# Designing an antibody against the helicase HrpB

The target is HrpB, an ATP-dependent helicase from Gammaproteobacteria; the sequence used here may be a single domain of it. The site combines a short strand, its flanking loops and neighboring surfaces, mixing nonpolar side chains with polar groups.

Target sequence: MDVAACLAGLLPPGGAARLDREAPATLVVPSGRALSLDYRQGPAPVLAVKLQEMFGCAETPKVAAGRVPVLLQLLSPAGRPLQVTADLASFWSEGYDGVRREQRGRYPKHPWPADPRSATATAATRRRR

Starting antibody Fv, heavy chain (VH) and light chain (VL): VH: QVQLKESGPGLVAPSQSLSITCTVSGFSLDYNAVNWVRQPPGKGLEWLGMIWPAGSLYYNSALKSRLSISKDNSKSQVFLKMNSLHTDDTARYYCARQDGLLPLYWGQGTTLTVSS VL: DIQMTQSPASLSASVGETVTITCRASGNIYGFLAWYQQKQGKSPQLLVYYNNKLADGVPSRFSGSGSGTQYSLKINSLQPEDFGSYYCQHSLSLPPTFGGGTKLEIK

Computed backbone of the complex, before any changes:
């Protein structure tokens, strides 16, 4: 009998399914990509994600049945931190306009909508055929 | 060795402007945010604002109209400017490194006195 | 904005006593809280981050605890070098506000 099978038998009924619900390994972001959650950096899981992939998401994602916010490391298109927050709604209302003004000149091929809450998320640059 | 050192004018007249330079070493402004915090004599800590590696800026809303933060990564320097000084702006001014979220690692601070 | 209410504003205690300082947040901060110690004439120094993690070199007589909106710093077996001021700070969102401070005097 292998050790993994023995340990699984020690969980209460539904324990493996509950563990996956409570501490998922990945989160699907508004762009449609599944990104890894890092549980090792602090009191909440960390998601490193480019800002454009979060457009259309008004509220901070949460795990543990809505009890624990995901800590968002919001990145520029080049992957540098723009901000780290557990309060996405506050970032949209108080931080995004400043970020938009500062960054759109550096990244003119990326979308910088005036209203990020209603914009379409993407991992890609804007293309015109 | 992470170090932050604030350098400022020490004494400034009311209605004038403050300029403080934070010179950092032992870490890169390409990967670390820097916060500004002040402490009036005998009082608590007040967050003033911060600059992130990508250049994004955030300010204390009550002071935003008078504050300006900038940096020069090639010189390892962060700058705080404050206009229209009052005697109430008398405080010790700190810069502090933030790597990710928390914690802050603080400079020694520099004292500003606003007096006629 | 999340406000931090720290209590007591001051307290006196003898060497060897245990003291507790509290911070209350105006909204849930999910353990995104740090504690700083500031000795007179010095800059603040980190004691505790993420609610209950001790910074390197901090004696184990310091501990942080709490959840939701209520957090505490406990100092067991108070030593003469522990007097000074203590501040909490949240880091959930911007602005990352501080508590009003607690001045700890040794009798």
């Amino acid at each position: 009998m292998d050790v993994a099978a023995c340990l699984a038998g020690l969980l209460p009924p539904g324990g493996a399914a509950r563990l996956d619900r409570e501490a998922p390994a990945t989160l699907v972001v508004p762009s449609g990509r599944a990104l890894s959650l890092d549980y090792r950096q602090g009191p909440a899981p960390v998601l490193a994600v480019k800002l454009q992939e979060m457009f259309g998401c008004a509220e901070t994602p949460k795990v543990a049945a809505g009890r624990v916010p995901v800590l968002l490391q919001l990145l520029s298109p080049a992957g540098r931190p723009l901000q780290v927050t557990a309060d996405l709604a506050s970032f949209w209302s108080e931080g995004y306009d400043g970020v938009r003004r500062e960054q759109r000149g550096r990244y003119p091929k990326h979308p910088w909508p005036a209203d990020p809450r209603s914009a379409t998320a993407t991992a890609a640059t804007r293309r015109r055929r | 060795q992470v170090q932050l050192k604030e350098s400022g004018p020490g004494l400034v007249a009311p209605s004038q402007s403050l300029s403080i330079t934070c010179t950092v070493s032992g870490f890169s402004l390409d990967y670390n945010a820097v916060n500004w915090v002040r402490q009036p004599p005998g009082k608590g800590l007040e967050w003033l604002g911060m600059i992130w590696p990508a250049g994004s800026l955030y300010y204390n809303s009550a002071l935003k109209s008078r504050l300006s933060i900038s940096k020069d990564n090639s010189k390892s320097q962060v700058f705080l400017k404050m206009n229209s000084l009052h005697t109430d702006d008398t405080a010790r001014y700190y810069c502090a490194r933030q790597d990710g979220l928390l914690p802050l690692y603080w400079g020694q601070g520099t004292t500003l006195t606003v007096s006629s | 904005d999340i406000q931090m209410t720290q209590s007591p504003a001051s307290l006196s205690a003898s060497v060897g006593e245990t003291v507790t300082i509290t911070c209350r947040a105006s909204g849930n901060i999910y353990g995104f809280l740090a504690w700083y110690q500031q000795k007179q004439g010095k800059s603040p120094q980190l004691l505790v981050y993420y609610n209950n993690k001790l910074a390197d070199g901090v004696p184990s007589r310091f501990s942080g605890s709490g959840s939701g909106t209520q957090y505490s710093l406990k100092i067991n077996s108070l030593q003469p070098e522990d007097f000074g001021s203590y501040y909490c700070q949240h880091s959930l969102s911007l602005p990352p506000t501080f508590g009003g401070g607690t001045k700890l005097e040794i009798k």

Residues are numbered sequentially along each chain. The structures and binding outcomes here are all predictions, with no measured affinities behind them. Each trial alters the best design so far, the current lead, and is compared with it.

## The loops around target Leu82 to Asp87

What happens with heavy-chain S56N and L101I plus light-chain Y30I and L92Q?

The set is computed to be strongly unfavorable. In the starting design, heavy-chain Ser56 hydrogen-bonds to the backbone of target Leu82, and Leu101 rests on target Leu71 and Val84. Light-chain Tyr30 lies against target Pro69, while Leu92 makes a backbone hydrogen bond with target Ala86. The variant cannot be placed reliably, so its contacts cannot explain the loss.

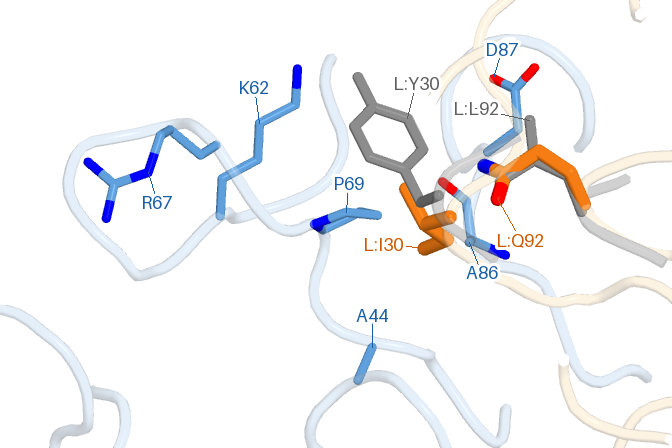
Light-chain Y30I and L92Q, overlaid on the earlier pose near target Lys62, Pro69 and Ala86, with old side chains gray, new ones orange and target residues blue. Throughout, dashed lines are the polar contacts of just the one model drawn; only those that persist from model to model count as bonds in the text.

How does heavy-chain A54V fare alongside light-chain L92V, S93N and L94H?

These swaps are computed to be unfavorable. Heavy-chain Val54 still meets target Leu82 and Gln103 but lacks alanine's backbone hydrogen bond with Pro81. Light-chain Val92 loses the bond with target Ala86, and Asn93 stays as peripheral as serine was. His94 adds a hydrogen bond to target Gln83. Valine branches close to the main chain, which may hinder backbone pairing at both positions.

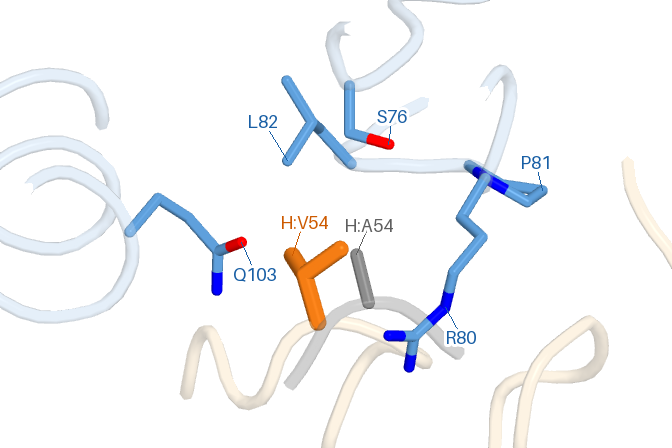
Heavy-chain A54V beside target Pro81, Leu82 and Gln103.

What follows from heavy-chain L57T with light-chain L92Y, L94Y and P96D?

The computed effect is neutral, and the starting design remains the current lead. Light-chain Tyr92 rests on target Ala86 without the backbone bond, and Tyr94 only grazes target Gln83, where leucine sat snugly. Heavy-chain position 57 loses a faint touch on target Glu102, and light-chain position 96 has no lasting contact either way. The contacts do not explain why these losses cost so little.

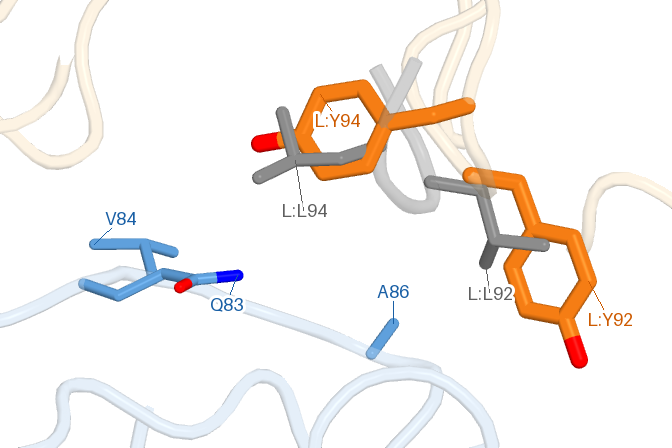
Light-chain L92Y and L94Y near target Gln83, Val84 and Ala86.

What about heavy-chain S56T and G100L with light-chain F32Y and L94N?

This combination is computed to be favorable, and all four swaps enter the current lead. In CDR-H3, Gly100 hardly reached target Val84, whereas leucine covers Val46, Gln73 and Val84. In CDR-L1, Tyr32 keeps a ring against target Ala44, Leu71 and Ala86 and adds a hydrogen bond to the Pro69 backbone. Heavy-chain Thr56 trades its bond to target Leu82 for contact with Val99, and light-chain Asn94 eases away from target Gln83. Added nonpolar burial and the new hydroxyl are plausible contributors, though neither is isolated.

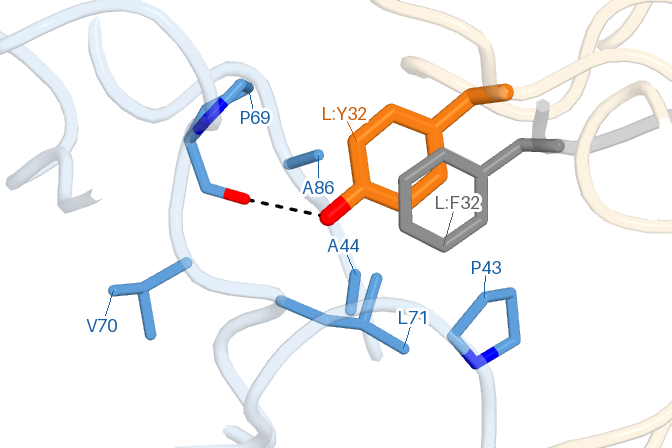
Light-chain F32Y among target Ala44, Pro69, Leu71 and Ala86.

## CDR-H2 and the surrounding loops

Where do heavy-chain Y31V and W52L with light-chain Y30M and N94D leave the design?

Their joint effect is computed to be unfavorable. Heavy-chain Val31 scarcely reaches target Pro81, which tyrosine covered. Trp52 spanned target Leu82, Gln83 and Val84, but leucine meets only Gln83. Light-chain Met30 keeps target Pro69 while losing tyrosine's packing and hydrogen bond with Lys62. Asp94 gains a bond to the target Val84 backbone, but heavy-chain contacts with target Gln41 and Val99 vanish. Removing three aromatic rings together probably sacrifices too much surface.

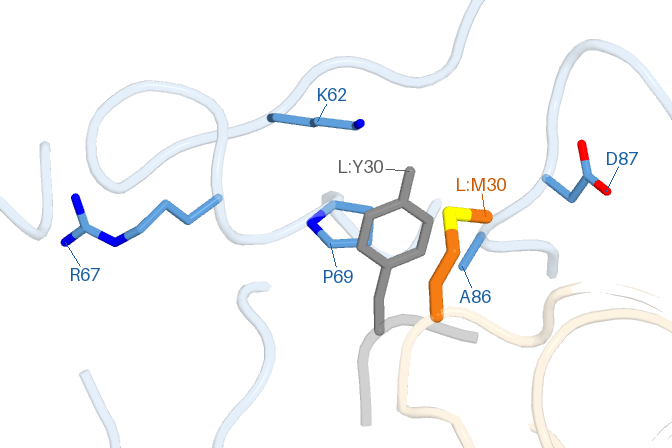
Light-chain Y30M near target Lys62 and Pro69.

What does heavy-chain P53N do alone?

The swap is computed to be unfavorable. Pro53 in CDR-H2 nestles against target Pro81, whereas asparagine hydrogen-bonds to that residue's backbone. The heavy chain gains contacts with target Glu94 and Gly95, but its Asp30 loses a salt bridge with target Arg80, and light-chain Leu92 loses its backbone bond with target Ala86. Proline's rigid ring may hold the loop in a shape that suits the wider interface.

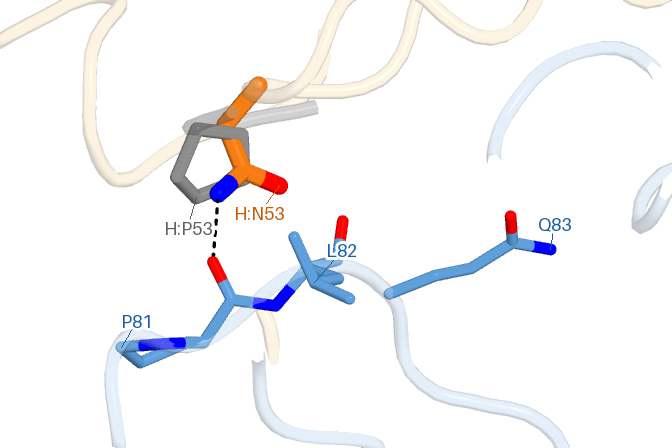
Heavy-chain P53N beside target Pro81, Leu82 and Gln83.

How do heavy-chain W52E and Q98D with light-chain K53R and L92F compare?

They are computed to be about neutral and are not kept. Heavy-chain Glu52 contacts only target Gln83, and position 98 has no steady partner before or after. Light-chain Arg53 lies on target Pro43 as lysine did. Phe92 retains target Ala86 and Asp87, though among leucine's backbone bonds only that with Ala86 survives. Heavy-chain Leu101 gains target Val84, perhaps offsetting the missing tryptophan, which is dispensable in this combination.

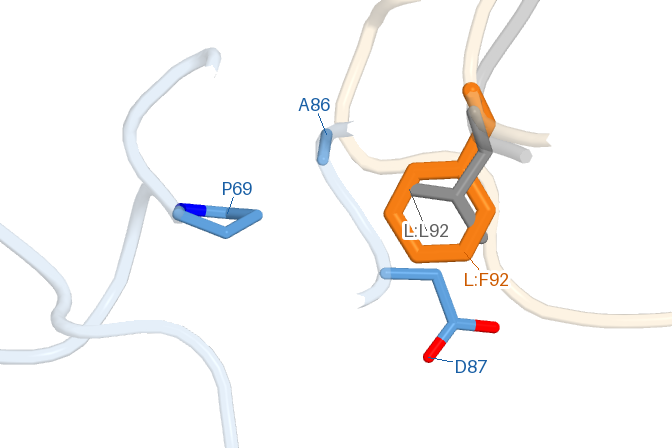
Light-chain L92F near target Pro69, Ala86 and Asp87.

What comes of heavy-chain W52I and P53I with light-chain Y32F and Y50W?

The result is computed to be markedly unfavorable. Heavy-chain Ile52 reaches only target Gln83, and Ile53 sits loosely by target Pro81. Light-chain Phe32 keeps much of the ring's packing but has no hydroxyl for the target Pro69 backbone. Trp50 extends tyrosine's contact with target Gly42 and Pro43 to Gln41. Losing both the proline and the hydroxyl may explain the drop, but their shares cannot be separated.

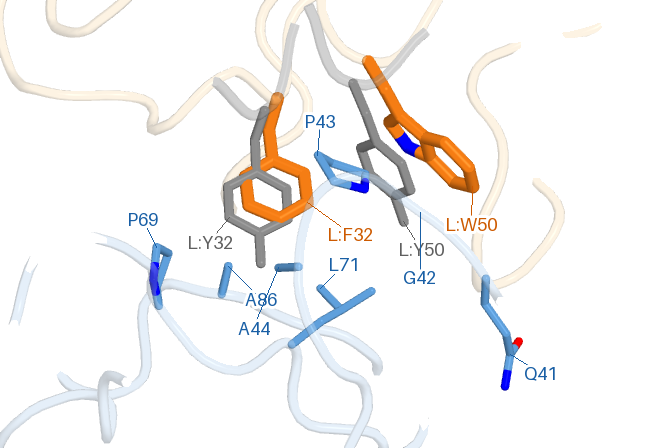
Light-chain Y32F and Y50W near target Gln41, Pro43, Pro69 and Leu71.

And heavy-chain D30L and A54T with light-chain Y32F and Y49N?

These, too, are computed to be strongly unfavorable. In the current lead, heavy-chain Asp30 pairs with target Arg80, and Ala54 rests on target Leu82. Light-chain Tyr32 bonds to the target Pro69 backbone, while framework Tyr49 brushes target Pro43. No dependable pose emerges for the variant. The missing charge, the missing hydroxyl and branching at heavy-chain position 54 are all possible causes.

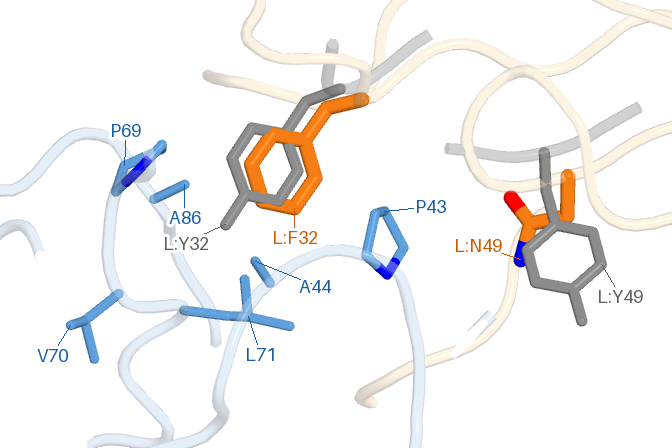
Light-chain Y32F and Y49N with target Pro43, Ala44, Pro69 and Leu71.

## The tip of CDR-H2

What is the effect of heavy-chain G55Y?

It is computed to be neutral, so glycine stays. Gly55 only skims target Glu102, whereas tyrosine lies against target Arg106. Neighboring Ala54 and Thr56 gain hydrogen bonds with the backbone of target Pro81 and Leu82. The ring is accommodated, but why the additions bring no predicted gain is unclear.

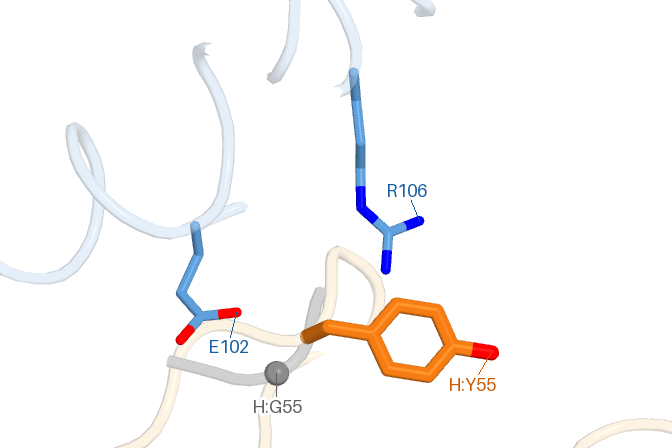
Heavy-chain G55Y near target Glu102 and Arg106.

How does heavy-chain P53L turn out?

This single swap is computed to be highly unfavorable. Leucine still contacts target Pro81, but the antibody shifts and heavy-chain Ala54 leaves target Leu82. Since both polar and nonpolar replacements fare poorly, proline probably matters for loop geometry more than for its own contact.

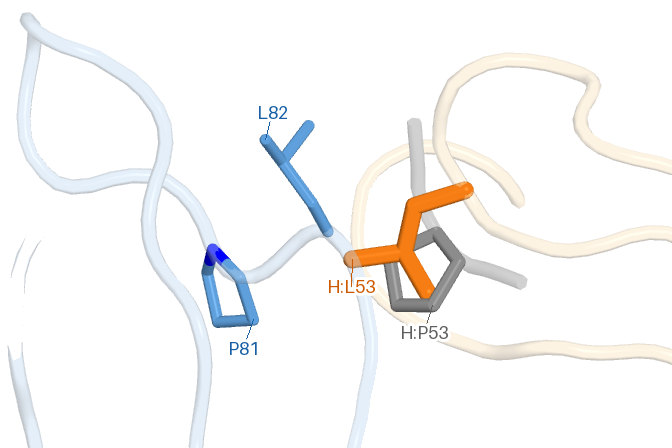
Heavy-chain P53L beside target Pro81 and Leu82.

## The light-chain loops and target Asp87

What does light-chain S93N do by itself?

The swap is computed to be favorable and joins the current lead. Ser93 in CDR-L3 simply rests on target Asp87. Asparagine adds a hydrogen bond, a likely source of the gain because its amide can donate to a carboxylate. On the heavy chain, Tyr58 gains target Glu94 while Pro53 leaves target Pro81. The same swap made no such bond in the earlier set with L92V, so context appears to matter.

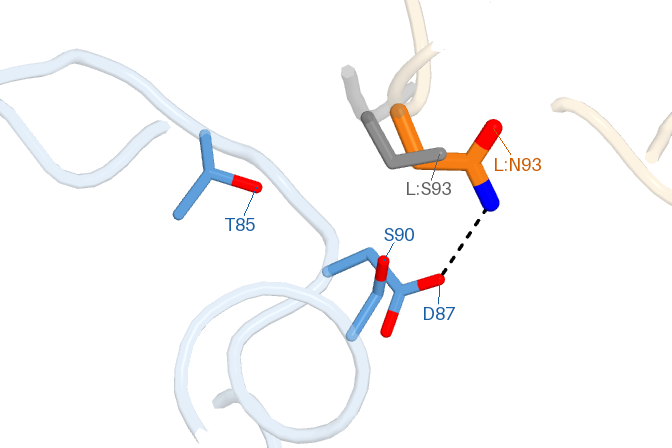
Light-chain S93N near target Thr85, Asp87 and Ser90.

What happens with heavy-chain A54G and D99S plus light-chain G31I and L92Y?

The group is computed to be favorable, and all four are carried forward. Heavy-chain Gly54 replaces alanine's packing on target Leu82 with backbone hydrogen bonds to Leu82 and Gln103, perhaps because it can approach more closely. Position 99 has no steady contact in either form. Light-chain Ile31 reaches target Pro43, Ala44 and Val68, a nonpolar patch that glycine left unused. Tyr92 covers target Ala86 and Asp87, its backbone bond moving from the former to the latter. No swap can be credited alone.

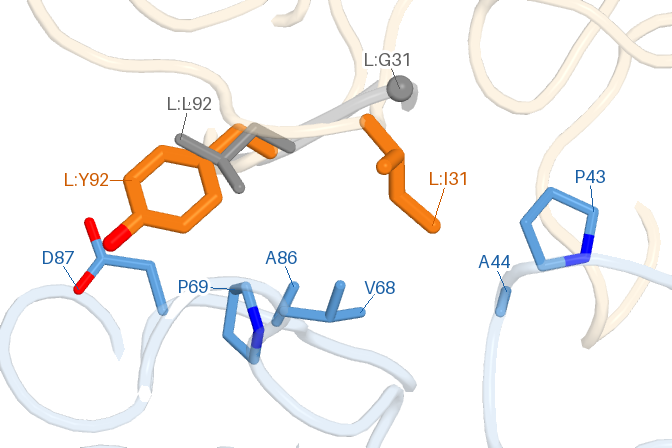
Light-chain L92Y and G31I near target Pro43, Ala44, Val68, Ala86 and Asp87.

How does light-chain N93D compare?

Aspartate is computed to be unfavorable here. It replaces asparagine's hydrogen bond with a negative charge close to target Asp87, and heavy-chain Leu100 loses a backbone bond to target Gln73. The two side chains are similar in size, so repulsion and the missing donor are the likely explanation.

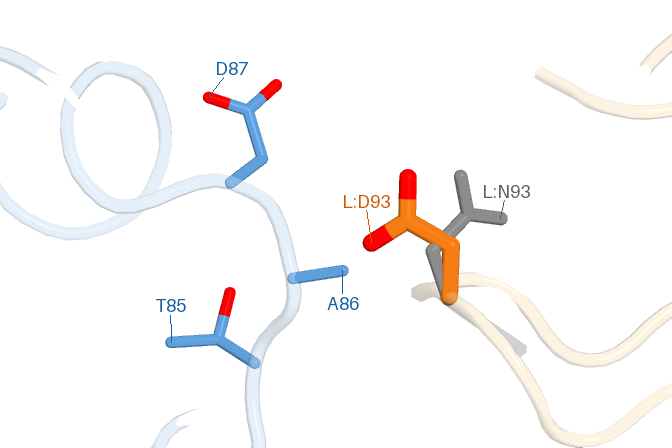
Light-chain N93D near target Thr85, Ala86 and Asp87, with the previous binder overlaid on the new pose.

## CDR-H1 and target Pro81

What does heavy-chain Y31W change?

The swap is computed to be neutral, and tyrosine is retained. Both rings lie against target Pro81. Aromatic faces generally suit proline, and tyrosine apparently supplies enough surface already.

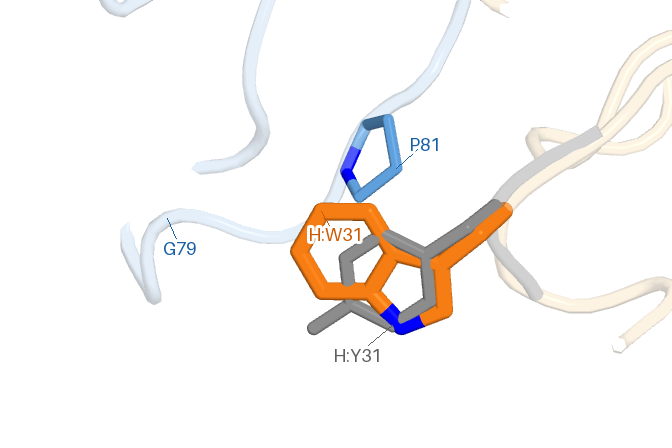
Heavy-chain Y31W beside target Gly79 and Pro81.

## The whole interface

The best design carries heavy-chain A54G, S56T, D99S and G100L with light-chain G31I, F32Y, L92Y, S93N and L94N. It is computed to be far more favorable than the start, with a confidently modelled interface.

Final sequences: VH: QVQLKESGPGLVAPSQSLSITCTVSGFSLDYNAVNWVRQPPGKGLEWLGMIWPGGTLYYNSALKSRLSISKDNSKSQVFLKMNSLHTDDTARYYCARQSLLLPLYWGQGTTLTVSS VL: DIQMTQSPASLSASVGETVTITCRASGNIYIYLAWYQQKQGKSPQLLVYYNNKLADGVPSRFSGSGSGTQYSLKINSLQPEDFGSYYCQHSYNNPPTFGGGTKLEIK

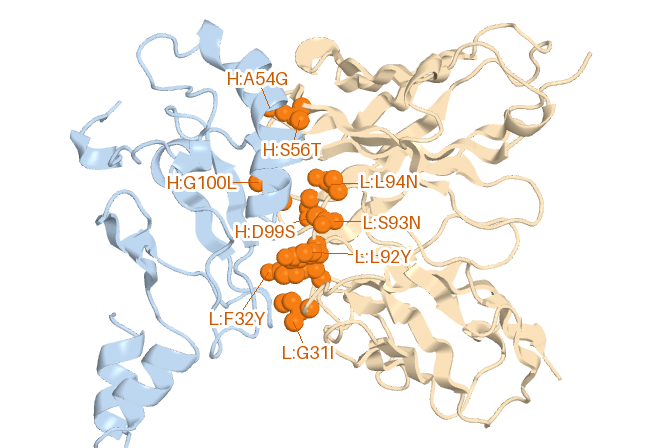
The final complex, with the target pale blue, the binder pale orange and side chains that differ from the start as orange spheres.

On the heavy chain, the predictions favor an aromatic residue at 31 against target Pro81, proline at 53, and glycine at 54 for backbone bonding with target Leu82 and Gln103. Leu100 and Leu102 cover the strand surface around target Leu71, Gln73 and Val84. Trp52 and Tyr58 meet target Gln83, although tryptophan is replaceable in one combination.

On the light chain, they favor nonpolar bulk at 31 against target Pro43, Ala44 and Val68, and tyrosine at 32, whose ring packs on target Leu71 while its hydroxyl can reach the backbone. Tyr30 covers target Lys62 and Pro69. Target Ala86 and Asp87 suit a large side chain at 92, such as leucine or tyrosine, followed by a neutral hydrogen-bond donor at 93.

The clearest things to avoid, by these predictions, are replacing heavy-chain Pro53 and placing an acid at light-chain position 93. Branched residues at heavy-chain position 54 and removal of the light-chain Tyr32 hydroxyl also look risky, though that evidence comes only from combined swaps.